Editing a minibinder against a bacterial P-II family nitrogen regulator

The target is a bacterial P-II family nitrogen regulator: MSELSKVEIITGMSKFTNLKAALSRAGVRGITVTQVLGCGIEKGTREYEVEEGYEMELLPKQQISIVVESDKVDEIVELVKQELYTGHIGDGKIFVYKIDNVIRVRTGDEGAEAL

The starting binder is: GMLVTLSRKQMRRIARDFRRYGQDFRRAVRNDGKMSPEQRADDRRHAASIRRTEQRFRNGSQQTDYLTVPVVQ

This is the structural model for those sequences.
Amino acid sequence: MSELSKVEIITGMSKFTNLKAALSRAGVRGITVTQVLGCGIEKGTREYEVEEGYEMELLPKQQISIVVESDKVDEIVELVKQELYTGHIGDGKIFVYKIDNVIRVRTGDEGAEAL
Amino acid sequence: GMLVTLSRKQMRRIARDFRRYGQDFRRAVRNDGKMSPEQRADDRRHAASIRRTEQRFRNGSQQTDYLTVPVVQ
């Protein structure tokens, strides 16, 4: 059974169109996009202290999820880094998860065949 | 993920942010002169998702005092 990974990207609202185009050119299919809230700590500092009078800034973000064979993860991560990088706080994050299996409900296909 | 509890005021602010993003997104895709049919369909789905999310928070602010939601970092 081929090893599979989920690549999850959290980014600001302005980058989606270009990122999607780049992933499509790389042959990526099955992209899932979810509207989420991010903890928008300015300058990249995590401010978990909620002081009286301070309100945590929650910002709309996009969560993009892709499942690929694990041997393609480095290529995908590098592509995403190239598309999102500005050098500033707010460039986003990439999470990589190993996953045990994918099952297509309609056909019963499993693993890479279900992608 | 971390959970946060939103007040009505925060729900209204968040709805306003998604509304602004939805407006900006629709303007941007309308001005793109080059789109495949697949890209157009994807853009319509994304725009609809933004609108549904705006309405979820707007409706929440009218229906409840507090809403607990996950947040990402």

All structures here are predicted, and the binding outcomes are computed from them rather than measured.

The first variant carries D17L in the binder's first helix, where Asp17 rests against target Pro60. In the prediction, D17L appears to improve binding. Leu17 meets the same proline, whose nonpolar ring probably suits a hydrocarbon side chain better than a carboxylate. This variant becomes the working design.

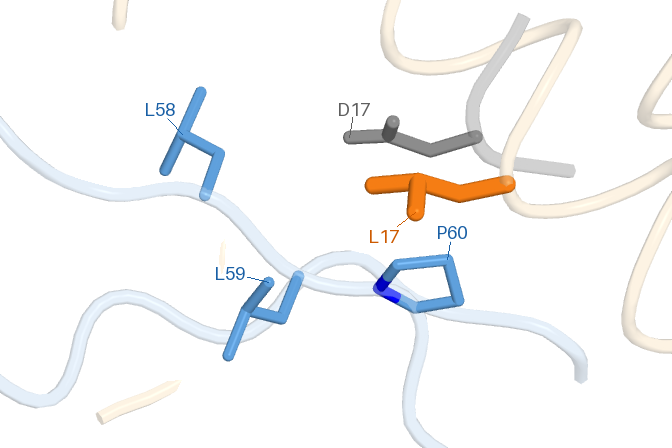
D17L beside target Leu58, Leu59 and Pro60, with the old side chain in gray, the new one in orange and target residues in blue. In every panel, a dashed line is a polar contact in that particular model; only those that persist from model to model count as bonds in the text.

A41R lies in the second helix, where Ala41 makes no consistent contact with the target. If A41R is applied, binding is expected to stay flat. Arg41 finds no lasting partner either, which probably explains the indifference, and the edit is not kept.

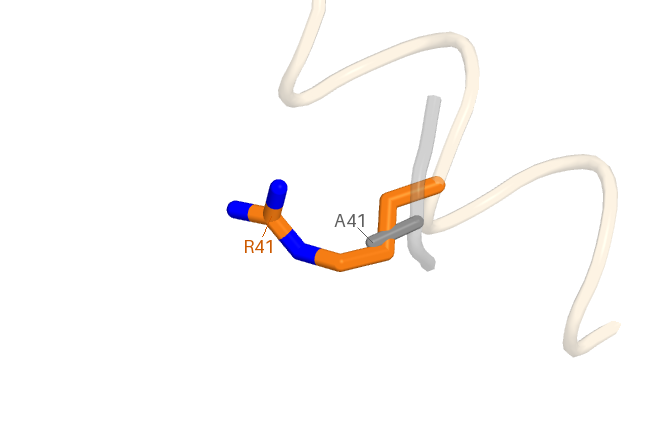
A41R, with no target residue near enough to be drawn.

The binder is next changed by I14L, at a first-helix isoleucine that touches target Leu37 and Leu58. What follows is weaker predicted binding. Leu14 reaches both leucines too, so the contacts do not explain the loss, though the branching of isoleucine may fit more snugly. Ile14 stays.

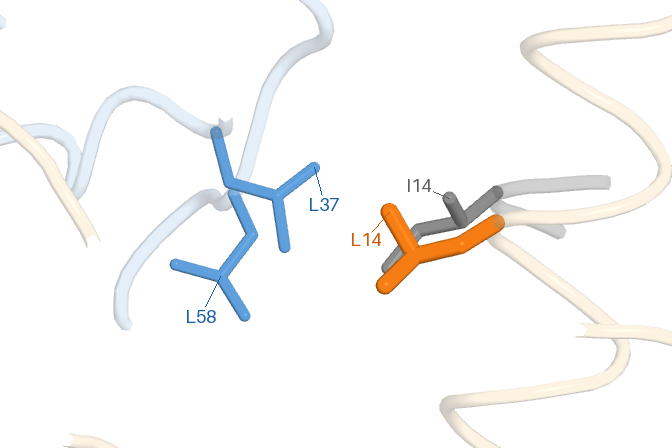
I14L with target Leu37 and Leu58.

F18H and S49Q come together. Phe18 in the first helix lies against target Gln35, Leu37 and Pro60, while Ser49 in the second only grazes that glutamine. When introduced, the pair greatly impairs predicted binding. The variant cannot be placed reliably on the target and is dropped. A polar ring may suit this largely nonpolar patch poorly, but this comparison cannot separate the edits.

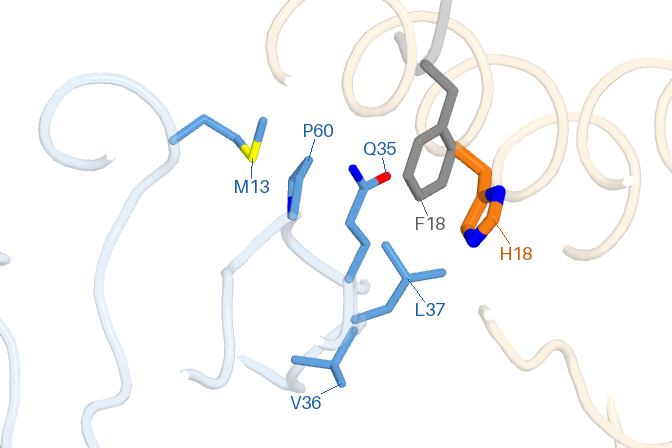
F18H with target Met13, Gln35, Val36, Leu37 and Pro60.

Q10H replaces a first-helix glutamine that brushes target Glu55. The edit appears to impair modelled binding. His10 settles against target Leu58, while binder Val72 loses touch with target Ile10. A new local contact may thus come at a cost elsewhere, and Gln10 is retained.

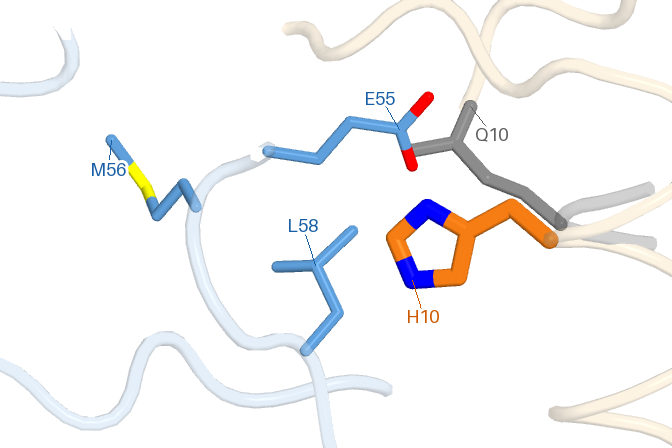
Q10H near target Glu55, Met56 and Leu58.

Y21T and I50S alter both helices. Binder Tyr21 leans on target Met13 and Gln62, and binder Ile50 just reaches target Gln35. If both edits are applied, binding is predicted to fall sharply. No dependable bound arrangement emerges, and neither edit is kept. Shrinking both side chains may leave the interface underpacked, though the share of each is unknown.

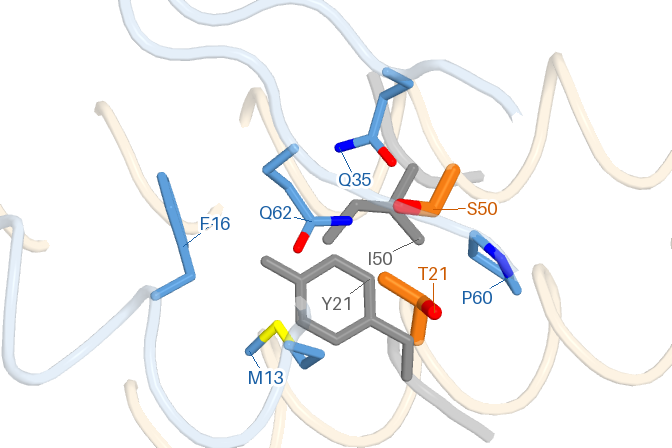
Y21T and I50S with target Met13, Phe16, Gln35, Pro60 and Gln62.

The binder is now changed by Y21E and D65P. Tyr21 again starts against target Met13 and Gln62, while Asp65 sits in a loop with no regular target partner. What follows is stronger predicted binding. Glu21 lies against target Met13 and Pro60, and Pro65 stays clear of the interface. Binder Phe25 gains contact with target Met13, and binder His46 trades a hydrogen bond to target Gln35 for packing against target Val33. Glutamate may let the helices settle differently, or proline may stiffen the loop, so neither can take the credit alone. Both enter the working design.

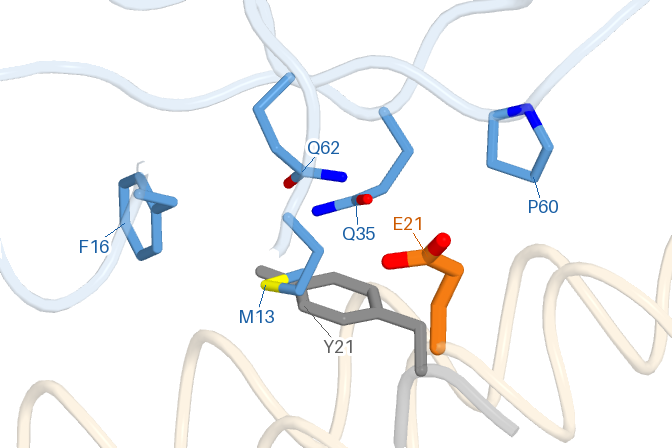
Y21E with target Met13, Phe16, Gln35, Pro60 and Gln62.

F18H now comes alone, replacing the ring that covers target Gln35, Leu37 and Pro60. When introduced into this binder, it severely impairs predicted binding, leaving no trustworthy placement on the target. Histidine is aromatic but smaller and more polar, so the site probably depends on the hydrophobic bulk of Phe18, which stays.

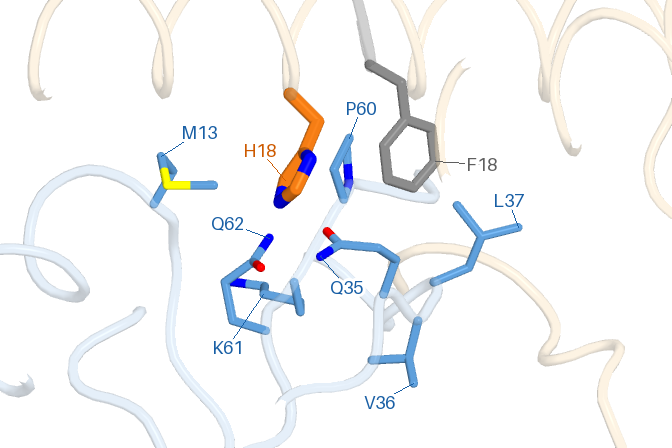
F18H, laid onto the earlier design's pose, with nearby target residues including Met13, Gln35, Leu37 and Pro60.

H46F and I50M sit a turn apart in the second helix. His46 touches target Phe16 and Val33, and Ile50 touches target Met13. Together the edits appear to impair computed binding. Phe46 keeps the histidine's partners, and Met50 reaches target Gln35 as well as Met13. However, binder Arg13 loses its hydrogen bond to the backbone of target Leu58, and binder Phe25 leaves target Met13. Either edit, or crowding between them, could be responsible. The pair is set aside.

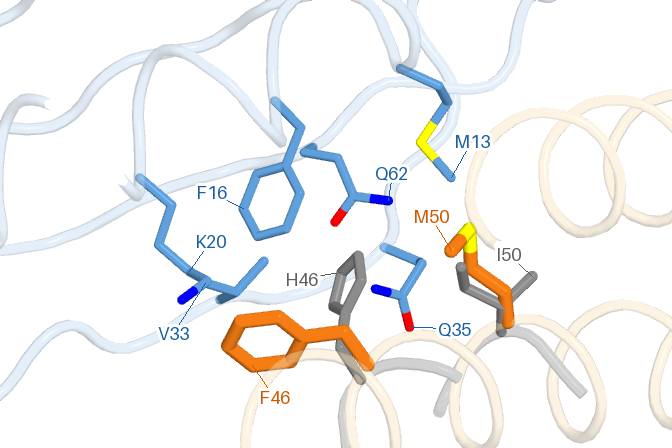
H46F and I50M with target Met13, Phe16, Lys20, Val33, Gln35 and Gln62.

H46M and R56Y also share the second helix, where His46 meets target Phe16 and Val33 and Arg56 has no stable target contact. If they are applied, predicted binding stays about level. Met46 adds target Met13 to its partners, and Tyr56 remains unengaged. Binder Arg13 loses its hydrogen bond to target Leu58, and binder Asp43 its salt bridge to target Lys20. Gains and losses may cancel, and the working design is unchanged.

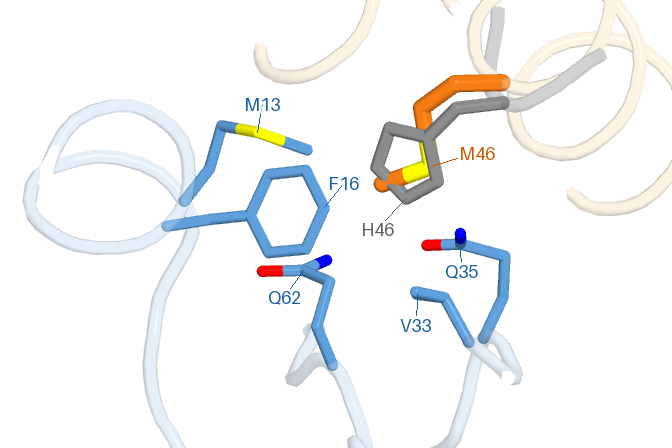
H46M with target Met13, Phe16, Val33, Gln35 and Gln62.

The binder is changed by M2H in its first strand, where Met2 rests on target Met56. What follows is a large loss of predicted binding. His2 has no steady hold on the target, and the hydrogen bonds from binder Arg13 to target Leu58 and from binder Gln73 to target Lys93 disappear. The flexible, nonpolar methionine probably helps anchor the strand, and it is kept.

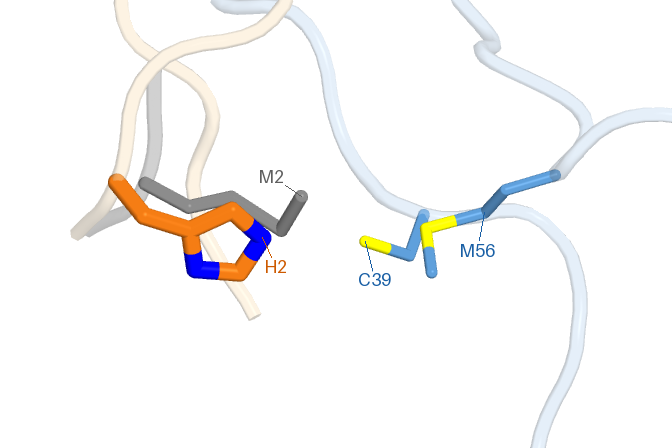
M2H with target Cys39 and Met56.

D42A and T53R both affect the second helix. Asp42 forms a salt bridge with target Lys20, and Thr53 sits against target Gln35. When introduced, these edits strongly impair modelled binding. The binder has no well-defined position on the target, and the variant is discarded. The missing charge pair, the bulk of arginine, or both could be the cause.

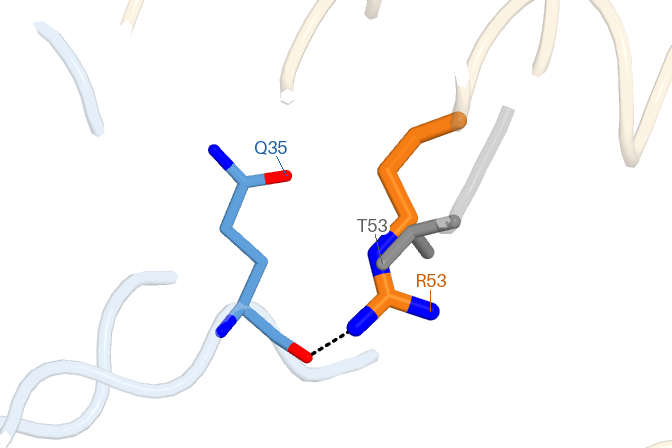
T53R with target Gln35.

L6R replaces a first-strand leucine that only skims target Leu58. It appears to impair predicted binding greatly, and no credible complex is obtained. So light a contact hardly explains the loss. Leu6 may instead support the binder's own hydrophobic packing, where a charge would be costly. It stays.

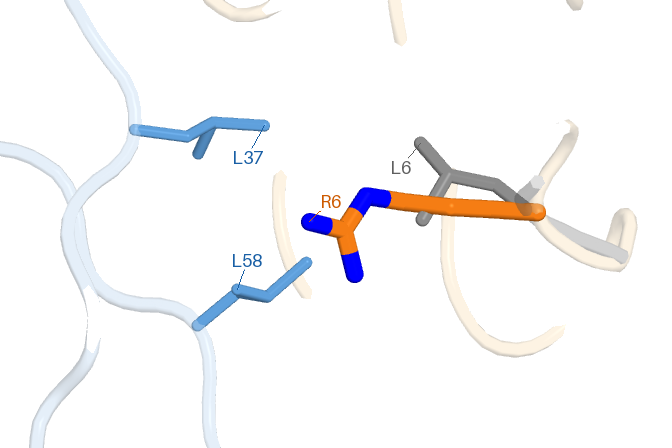
L6R, laid onto the earlier design's pose, with target Leu37 and Leu58.

H46F is next made by itself, at the histidine facing target Phe16 and Val33. If it is applied, binding is predicted to rise greatly. Phe46 spans target Met13, Phe16, Val33 and Gln62. Binder Phe18 gains target Met13, and binder Asp42 now presses against target Phe16 and Lys20. A larger, nonpolar ring probably fills this mostly hydrophobic patch better. The gain comes even though binder Arg13 loses its links to target Glu57 and Leu58, and binder Phe25 leaves target Met13. H46F joins the working design, and the comparison points to I50M as the liability in their earlier pairing.

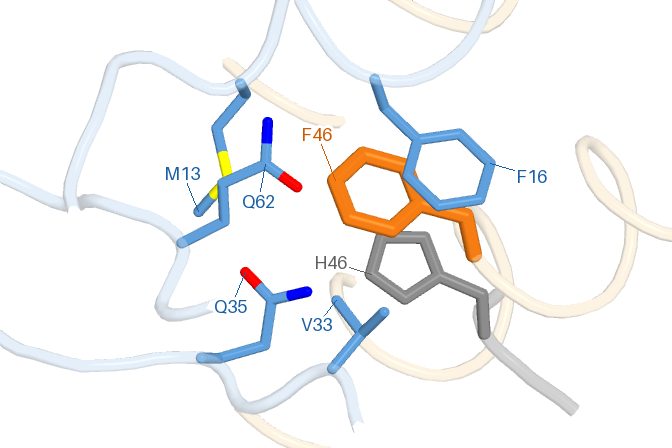
H46F with target Met13, Phe16, Val33, Gln35 and Gln62.

The binder is then changed by F46M, replacing the ring that contacts target Met13, Phe16, Val33 and Gln62. What follows is a decline in predicted binding. Met46 reaches the same residues, but packing shifts elsewhere: binder Phe18 exchanges target Met13 for Gln35, and binder Met2 and Val4 lose target Cys39 and Met56, respectively. A flexible chain probably fills the site less well than a flat, rigid ring. Phe46 remains.

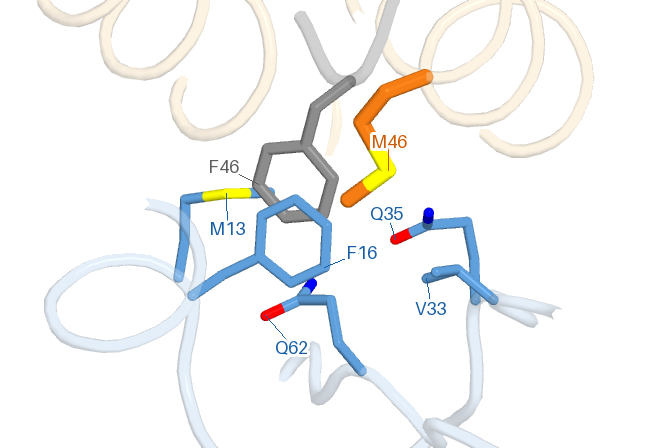
F46M with target Met13, Phe16, Val33, Gln35 and Gln62.

F46W enlarges the ring that meets target Met13, Phe16, Val33 and Gln62. When introduced, it greatly impairs computed binding. Trp46 touches target Gln35 in place of Met13. Binder Asp42 parts from target Phe16, binder Val4 from target Met56, and binder Asp43 loses its hydrogen bond to target Thr17. The indole may be too large to let the helix sit closely, so phenylalanine is kept.

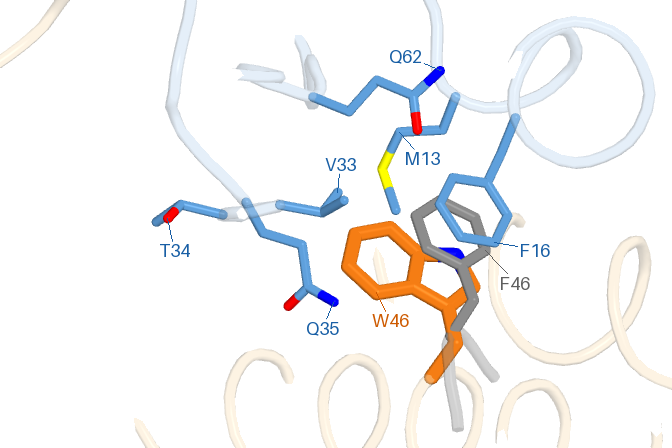
F46W with target Met13, Phe16, Val33, Thr34, Gln35 and Gln62.

D42A alone removes a side chain that lies against target Phe16 and forms a salt bridge with target Lys20. It appears to have little effect on predicted binding. Ala42 still touches that phenylalanine, and binder Gln39 picks up target Thr17 and Lys20, perhaps in compensation. The salt bridge seems dispensable, which casts suspicion on T53R in the earlier pair, although the working design has changed since then. D42A is not carried forward.

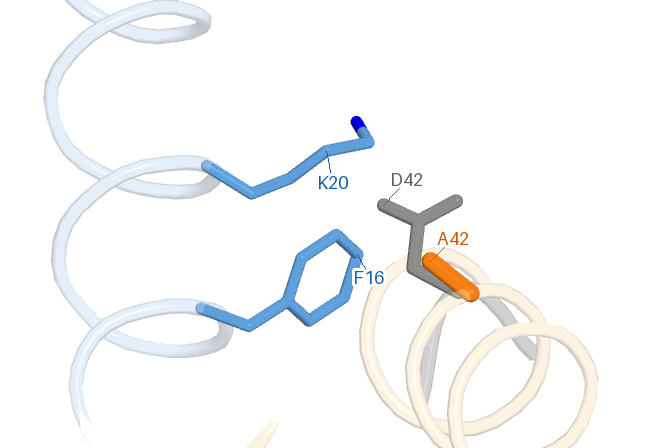
D42A with target Phe16 and Lys20.

D43Y replaces a second-helix aspartate that touches and hydrogen bonds to target Thr17. If it is applied, binding is expected to go down. Tyr43 lies against target Phe16 and Thr17 without the hydrogen bond. Binder Phe25 and Ile50 gain contacts, but binder Met2 and Val4 both leave target Met56. The bulky ring may shift the binder at the expense of its first strand. Asp43 stays.

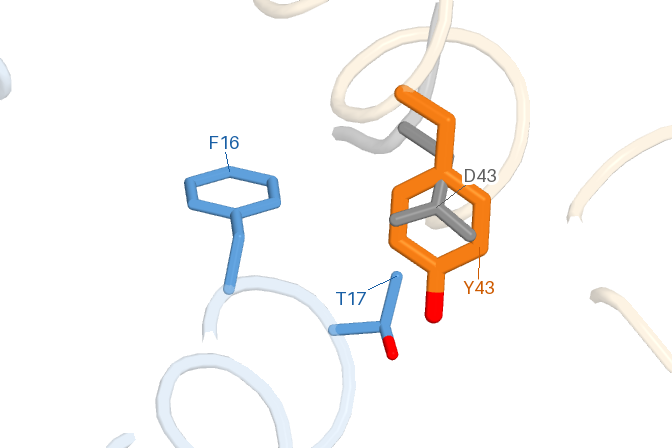
D43Y with target Phe16 and Thr17.

The binder is changed by F46M and F57Y, both in the second helix. Phe46 contacts target Met13, Phe16, Val33 and Gln62, and Phe57 rests on target Leu37. What follows is a steep fall in predicted binding, with no reliable placement of the binder. F46M alone costs less, so F57Y seems to add harm, perhaps by putting a hydroxyl into nonpolar surroundings. Neither edit is kept.

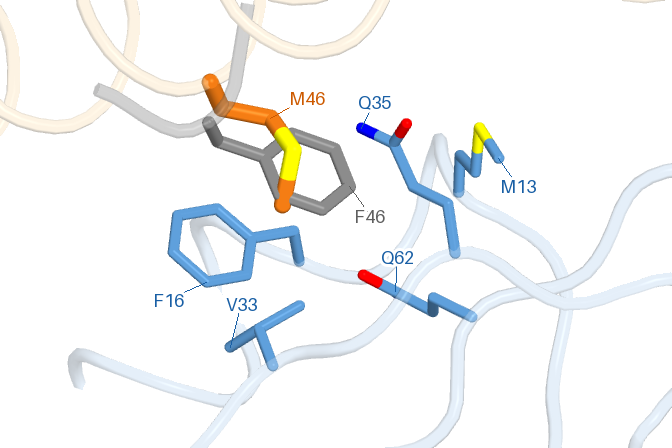
F46M with target Met13, Phe16, Val33, Gln35 and Gln62.

The best design overall carries D17L, Y21E, H46F and D65P. Its interface is modelled with confidence, and it is predicted to bind far better than the starting binder. Its sequence is: GMLVTLSRKQMRRIARLFRREGQDFRRAVRNDGKMSPEQRADDRRFAASIRRTEQRFRNGSQQTPYLTVPVVQ

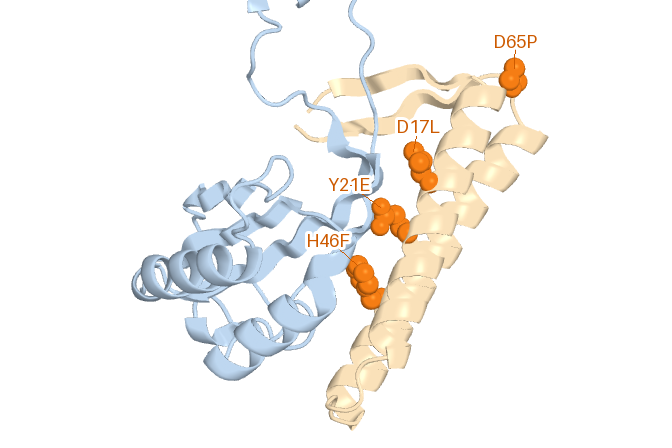
The whole final complex, with the target in pale blue, the binder in pale orange and the side chains that differ from the start as orange spheres.

For this target, the predictions favor well-fitted nonpolar side chains on both binder helices. At position 46, facing target Met13, Phe16, Val33 and Gln62, phenylalanine does better than histidine, methionine or tryptophan. Around target Leu37 and Pro60, the favored binder residues are Ile14, Leu17, Phe18 and probably Phe57. Binder Glu21 and Pro65 are supported only as a pair.

In the strands, the predictions favor nonpolar binder residues at positions 2 and 6, with Met2 against target Cys39 and Met56. Binder Val71 and Val72 add packing, and the backbone of Val72 pairs with target Leu37 and Cys39, though no edit tests these valines. Among polar contacts, binder Asp43 on target Thr17 seems worth keeping, whereas the salt bridge from binder Asp42 looks optional.

The predictions argue against histidine at binder positions 2, 10 and 18, arginine at 6 and probably 53, tyrosine at 43, and methionine at 50 alongside Phe46. Throughout, they favor a side chain whose size and shape match its site over one that merely adds bulk or a new contact.